# Designing a nanobody against a putative glycoprotein/receptor from Gammaproteobacteria

Target sequence (possibly a single domain of the protein): MNNAAGILQYCAKQKLASVTDAENIKNQVLEKAGLNSEEQKEDTNYLDGIQGLLKTKDGQQLNLDNIGTTPLAEKVKTKACDLVLKQGLNFIS

Starting nanobody, numbered sequentially along the chain: QVQLQESGGGLVQAGGSLRLSCAASGSSISDLVAGWYRQAPGKQREFVAISDEGETDYAGSVKGRFTISRDNAKNTVYLQMNSLEPEDTAVYYCNVMEGLNSYWGQGTQVTVSA

In silico complex, binder last:
Amino acid sequence: MNNAAGILQYCAKQKLASVTDAENIKNQVLEKAGLNSEEQKEDTNYLDGIQGLLKTKDGQQLNLDNIGTTPLAEKVKTKACDLVLKQGLNFIS
Amino acid sequence: QVQLQESGGGLVQAGGSLRLSCAASGSSISDLVAGWYRQAPGKQREFVAISDEGETDYAGSVKGRFTISRDNAKNTVYLQMNSLEPEDTAVYYCNVMEGLNSYWGQGTQVTVSA
């Protein structure tokens, strides 16, 4: 879940999701995962997520920031951000 | 699970053309986001083309020269590469997204000689 929290921060920064919702859910995910502010500075899954690198359980990766800035790329990034928001909501519920 | 296999790479002279194929197995990819990426030696993997729901987009460096397409009956994604330049030399990777899952092929080498 640390990577997902980083992705939510990426989504908020890129305005691919509601900034308020993404930051609130990110903070609750980090609190439940037990990742304090000092660990956040060093956790590679969280830091990679902030840069847009989406990691799966199977070790597969997709850099959302590397899809580009065209209208279709923005649509794809928004879909990914919405799914990560849902994943975060399910984790904290 | 989706497995992807690229083919169609090779050596070609500048100005030439190649068509890459990405055959998928395991699940249908017709409703999934599909794309092509490339990685030259010593560089990061970079975006080339993306396709979703009949829409397509391209990196600026390949727009007008490359075309992504699909044949859903064959469960296959294509990249038609025209007017190739030496700077297009790279390993080309097919990618498919299913929700938050990302699937990659092993890649196919494209080499463009001056």

All structures and outcomes here came from computational prediction, and real binding may differ.

Step 1. S51H+D57W was predicted to diminish binding sharply, and the starting design remained the running best. In the nanobody's CDR2, Ser51 had only grazed target Leu72, while Asp57 had lain against target Thr70 and Leu72, hydrogen bonding to Thr70 and to the Leu72 backbone. The variant could not be placed reliably on the target. Both new side chains were bulky rings, so crowding was a possible cause.

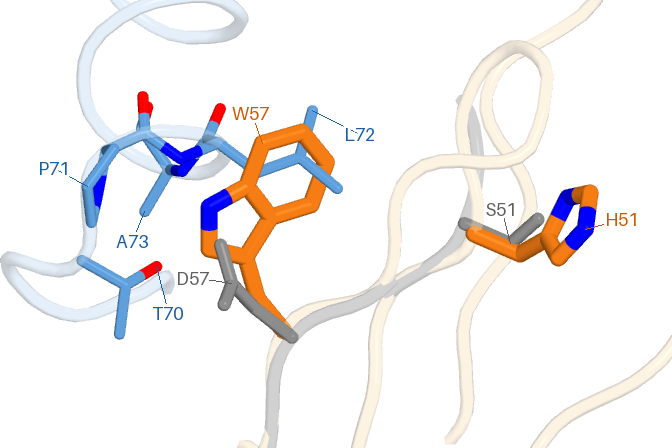
D57W and S51H, laid onto the earlier pose near target Thr70 and Leu72, with old side chains in gray, new ones in orange and target residues in blue. Dashes in these pictures mark polar contacts in a single prediction; only those that persist from model to model count as bonds in the text.

Step 2. N95T gave a much poorer predicted binder. Asn95, in the nanobody's CDR3, had made only marginal contact with Leu62 on a target strand, yet with threonine there the binding mode became uncertain. So small a contact did not explain the loss. The asparagine may have helped to shape CDR3.

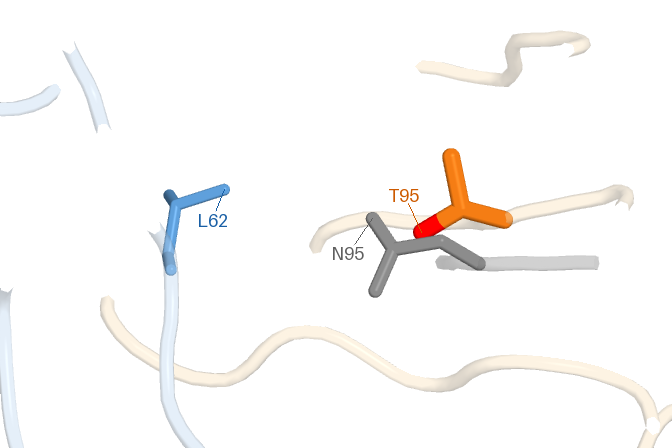
N95T beside target Leu62.

Step 3. With D57N, the nanobody was expected to be a far weaker binder. Asparagine is close to aspartate in size, but it is uncharged and replaces a hydrogen-bond acceptor with a donor. The hydrogen bonds from nanobody Asp57 to target Thr70 and the Leu72 backbone may have been hard to reproduce with an amide, although no dependable complex emerged to confirm this.

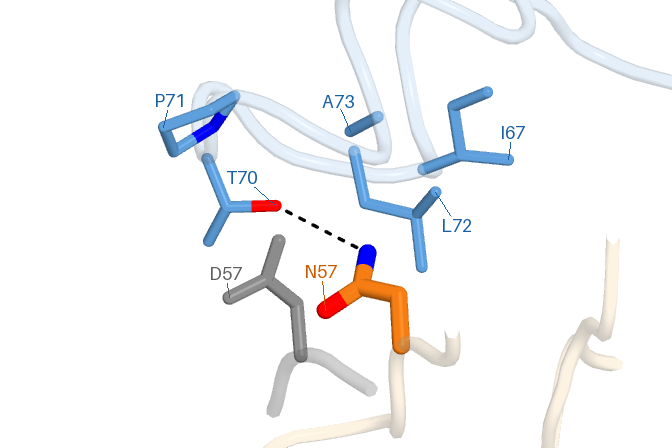
D57N near target Ile67, Thr70 and Leu72.

Step 4. Y58K+M97L was predicted to boost binding and became the running best. In the nanobody's CDR2, Tyr58 had brushed target Thr70, whereas Lys58 made no lasting contact. In CDR3, Met97 had rested against target Leu62 and Val76, and Leu97 kept only Leu62. The contacts therefore did not account for the gain. Leucine is less flexible than methionine and may have been easier to hold in place, but neither mutation was tested alone.

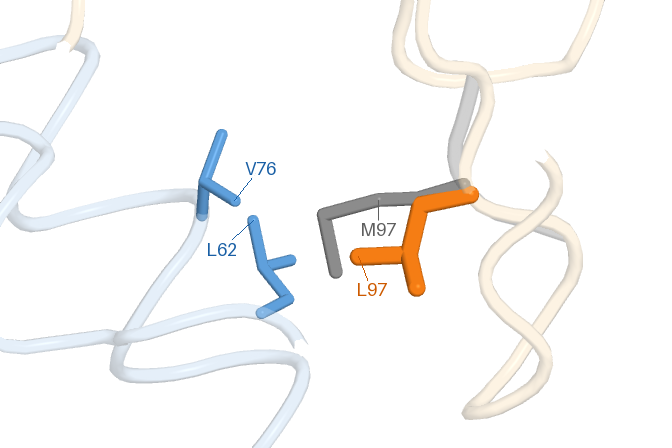
M97L with target Leu62 and Val76.

Step 5. T56I+N101V made a much poorer predicted binder. Both nanobody residues had been peripheral, with Thr56 in CDR2 just reaching target Leu72 and Asn101 in CDR3 just reaching target Thr56. Replacing these polar groups with branched hydrophobic ones left no trustworthy model of the complex. The old contacts offered little explanation, and either mutation could have been responsible.

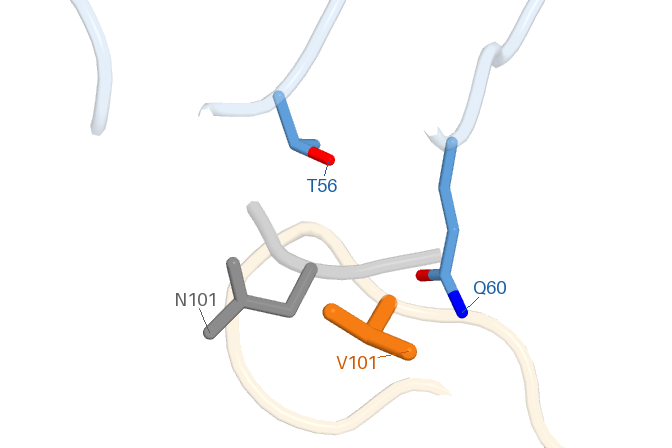
N101V near target Thr56 and Gln60.

Step 6. The L32D+S102I variant was expected to be a stronger binder, and both mutations joined the running best. Nanobody position 32, in CDR1, had no consistent target contact before or after. In CDR3, Ser102 had only skimmed target Thr56, Gln60, Gln61 and Leu62, whereas Ile102 settled against these strand residues and Leu54 as well. Nanobody Leu100 meanwhile lost its contact with target Leu54. Fuller hydrophobic coverage of the strands was a plausible source of the gain, though an indirect effect of Asp32 could not be excluded.

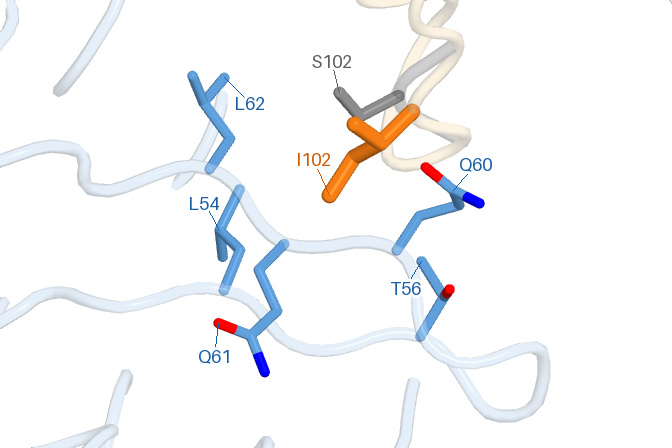
S102I with target Leu54, Thr56, Gln60, Gln61 and Leu62.

Step 7. D52N+D57W was predicted to diminish binding greatly. In CDR2, nanobody Asp52 had touched Val76 and formed a salt bridge with Lys79 on the target's helix. Neutral asparagine could not supply that charge pairing, and tryptophan again removed the carboxylate that had bonded to target Thr70 and Leu72. The variant had no well-defined position on the target, and the two effects could not be separated.

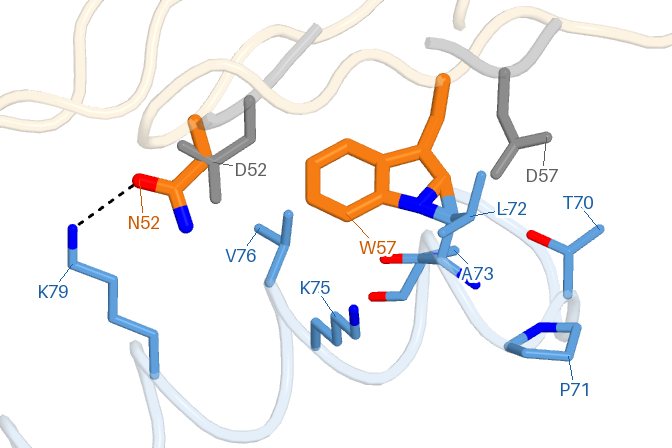
D57W and D52N near target Thr70, Leu72, Val76 and Lys79.

Step 8. N95A+L100V was expected to be a much weaker binder. In the nanobody's CDR3, Leu100 had covered a hydrophobic helical patch formed by target Ala80, Leu83 and Val84, and the shorter valine may have failed to span it. However, the complex could not be modelled with confidence, as had already happened when nanobody Asn95 alone was replaced. Losing that asparagine, despite its faint contact with target Leu62, might have been enough.

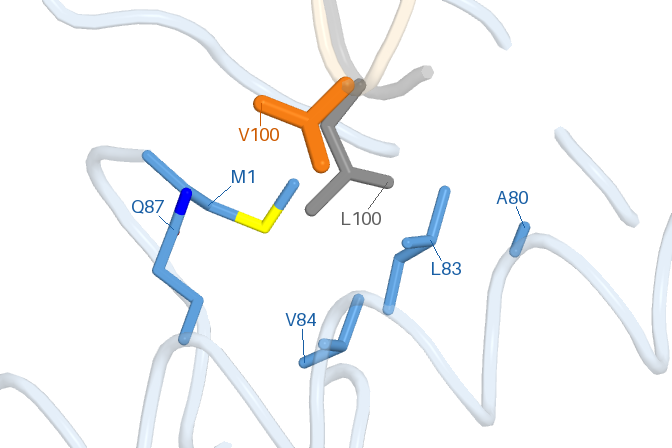
L100V, laid onto the earlier pose, near target Ala80, Leu83 and Val84.

Step 9. D57W+I102L produced a far poorer predicted binder, with no reliable placement on the target. Nanobody Asp57 had bonded to target Thr70 and Leu72, and Ile102 had covered the strands around target Leu54 and Leu62. Leucine retained the size and hydrophobicity of isoleucine but moved the branch point. Because Trp57 had already appeared in poor variants, this step said little about Leu102 itself.

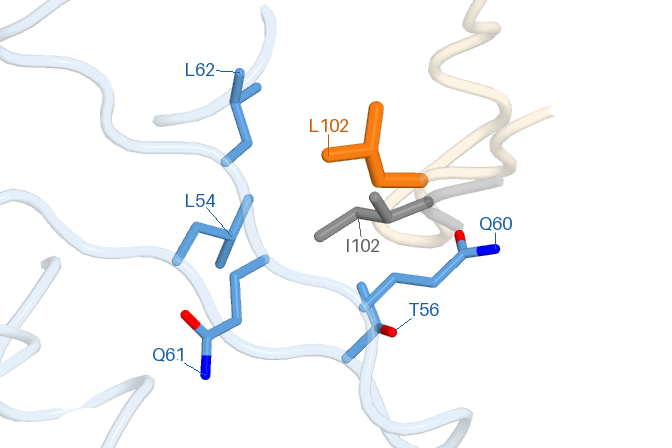
I102L with target Leu54, Thr56, Gln60, Gln61 and Leu62.

Step 10. E55D+D57M was predicted to diminish binding severely. In the nanobody's CDR2, Glu55 had lain against target Leu72, and aspartate kept its charge while shortening its reach. Methionine at nanobody position 57 was longer than aspartate and poorly suited to the hydrogen bonds with target Thr70 and Leu72. Either change may have disturbed this region, but the predicted complex was too uncertain to show which.

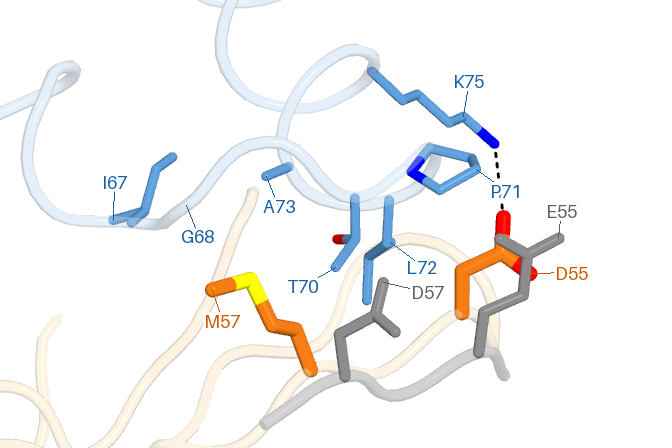
D57M and E55D near target Thr70, Leu72 and Lys75.

Step 11. D57G gave a better predicted binder and became the running best. Glycine gave up the hydrogen bonds of nanobody Asp57 and barely reached target Thr70 and Leu72. Elsewhere, nanobody Ile50 exchanged its contact with target Val76 for one with Ala73, and nanobody Leu100 regained target Leu54. The hydrogen bonds were thus dispensable. One inference was that a side chain in this tight spot carried a cost, which aspartate partly repaid through its bonds and asparagine, methionine and tryptophan did not. Removing it may have let the nanobody settle more comfortably.

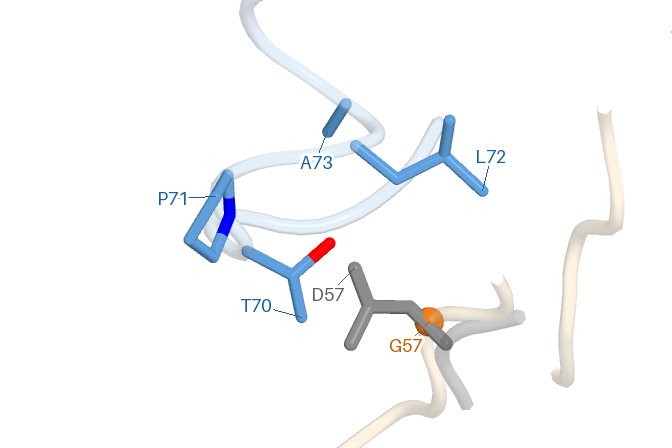
D57G beside target Thr70, Pro71, Leu72 and Ala73.

Step 12. I102V left predicted binding essentially unchanged, and the running best kept isoleucine. Nanobody Val102, shorter by one carbon, lost target Leu54 but still sat against Thr56, Gln60, Gln61 and Leu62. This suggested that a branched hydrophobic group over these strand residues mattered more than the extra reach to Leu54.

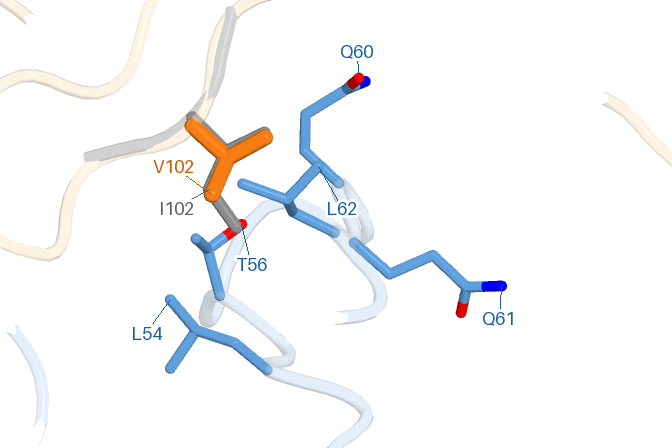
I102V with target Leu54, Thr56, Gln60, Gln61 and Leu62.

Step 13. With E53R+L100A, the nanobody was expected to be a far weaker binder. Its CDR2 residue Glu53 had formed a salt bridge with target Lys79, whereas Arg53, carrying the same charge as lysine, found no stable contact. In CDR3, Leu100 had nestled against target Leu54, Ala80, Leu83 and Val84, but Ala100 only brushed Met1, Thr56, Leu83 and Gln87. The lost charge pair and the lost hydrophobic cover could both have contributed.

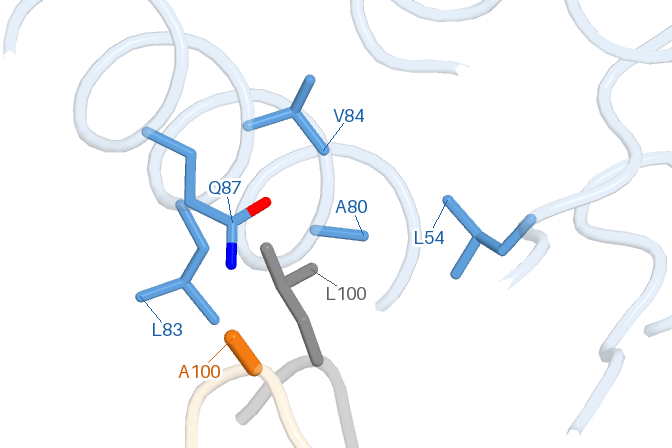
L100A near target Leu54, Ala80, Leu83, Val84 and Gln87.

Step 14. L97M+I102S yielded a much poorer predicted binder, whose position on the target was unresolved. These mutations restored the starting residues in CDR3, removing nanobody Leu97 from target Leu62 and Ile102 from the strand surface around it. The result supported the value of at least one of these branched side chains in the running best, without showing which mattered more.

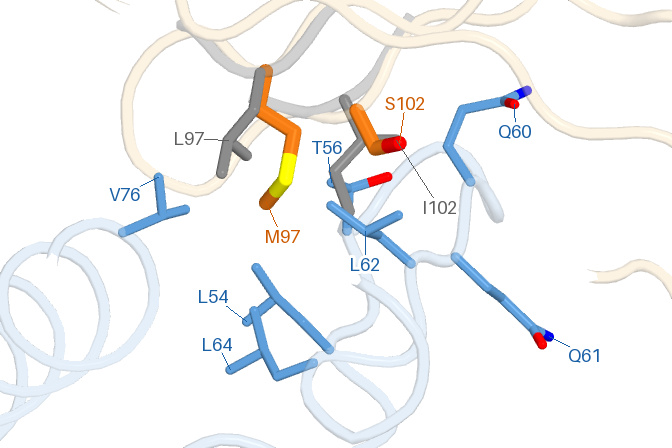
I102S and L97M, laid onto the earlier pose, near target Leu54, Leu62 and Val76.

Step 15. S51D+L100F was predicted to diminish binding substantially, and no credible binding mode remained. Nanobody Ser51 had lightly touched target Leu72, so aspartate introduced a charge near a hydrophobic side chain. Phenylalanine kept nanobody position 100 hydrophobic, but its rigid ring may not have fitted where leucine had met target Leu54, Ala80, Leu83 and Val84. Neither explanation was tested separately.

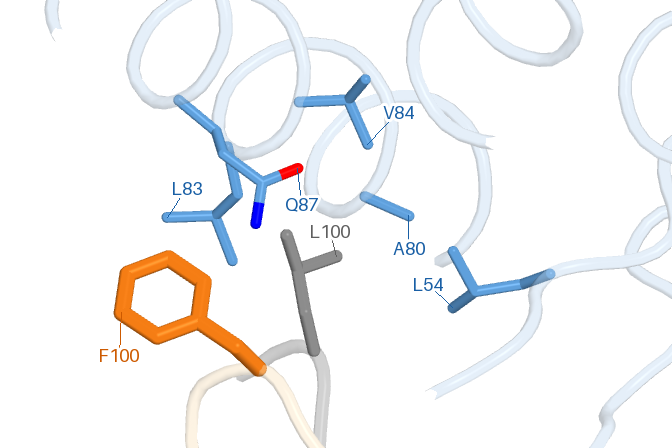
L100F, laid onto the earlier pose, near target Leu54, Ala80, Leu83 and Val84.

Step 16. D52Q+L100V was expected to be a much weaker binder. Nanobody Asp52 had contacted target Leu72 and paired with Lys79, while neutral Gln52 only skirted Leu72, Lys75 and Lys79. The neighboring nanobody Glu53 also lost its salt bridge to target Lys79. In CDR3, Val100 held on to target Leu83 but lost Leu54, Ala80 and Val84. The helix was therefore less engaged at both its charged and its hydrophobic sites, which probably explained the decline.

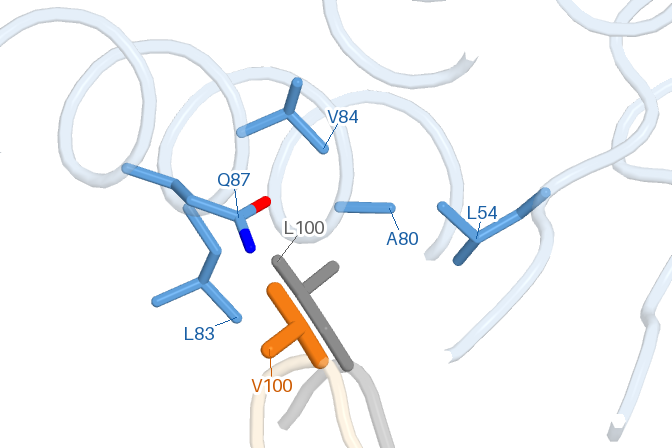
L100V with target Leu54, Ala80, Leu83 and Val84.

Step 17. I102G made a far poorer predicted binder that could not be positioned with confidence. Glycine removed the nanobody side chain that had covered target Leu54, Thr56, Gln60, Gln61 and Leu62, and it may also have loosened CDR3. Since valine had been tolerated, this single mutation suggested that the position needed some hydrophobic bulk.

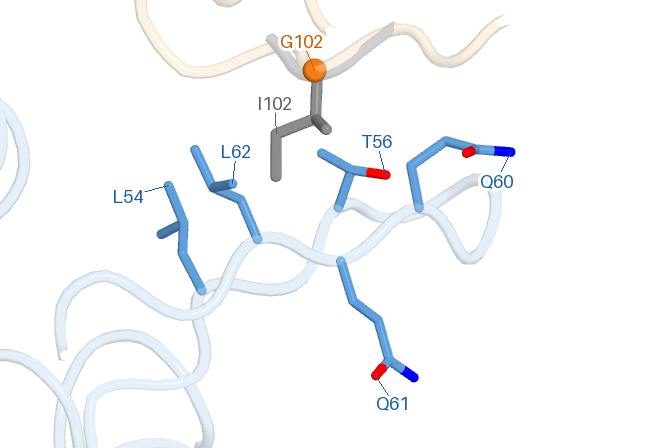
I102G near target Leu54, Thr56, Gln60, Gln61 and Leu62.

The best design overall came from step 11 and carried L32D+D57G+Y58K+M97L+S102I. It was a far better predicted binder than the starting nanobody, and its interface was modelled with confidence.

Final sequence: QVQLQESGGGLVQAGGSLRLSCAASGSSISDDVAGWYRQAPGKQREFVAISDEGETGKAGSVKGRFTISRDNAKNTVYLQMNSLEPEDTAVYYCNVLEGLNIYWGQGTQVTVSA

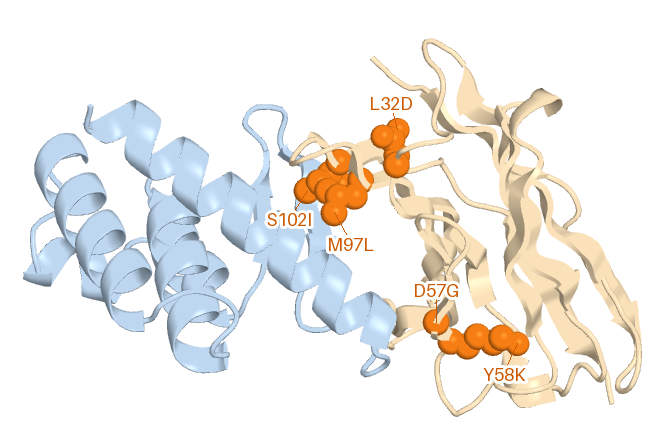
The whole final complex, with the target in pale blue, the nanobody in pale orange and the side chains that differ from the start as orange spheres.

The predictions favored aliphatic side chains in the nanobody's CDR3: leucine at 97 against target Leu62, leucine at 100 against target Leu54, Ala80, Leu83 and Val84, and isoleucine or valine at 102 across the strands. In CDR2, they favored acidic residues facing the target's helical lysines, with Asp52 and Glu53 paired to Lys79 and Glu55 to Lys75, along with glycine at 57 beside target Thr70 and Leu72.

Other nanobody positions carried the rest of the interface and were never varied. Val33 met target Val76, Ile50 met target Leu72 and Ala73, and Phe47 lay along the target's Asn66 to Gly68 loop. Framework Tyr37 and Trp104 flanked target Leu62, while Trp104 and Arg45 made backbone-mediated hydrogen bonds with target Gln61 and Asn66, respectively.

The clearest things to avoid, each predicted from a single mutation, were asparagine at nanobody position 57, threonine at 95 and glycine at 102. With less certainty, because the mutations came in pairs, the predictions also disfavored bulky residues at 57, replacing Ser51, removing the negative charge at 52 or 53, and a smaller or aromatic residue at 100.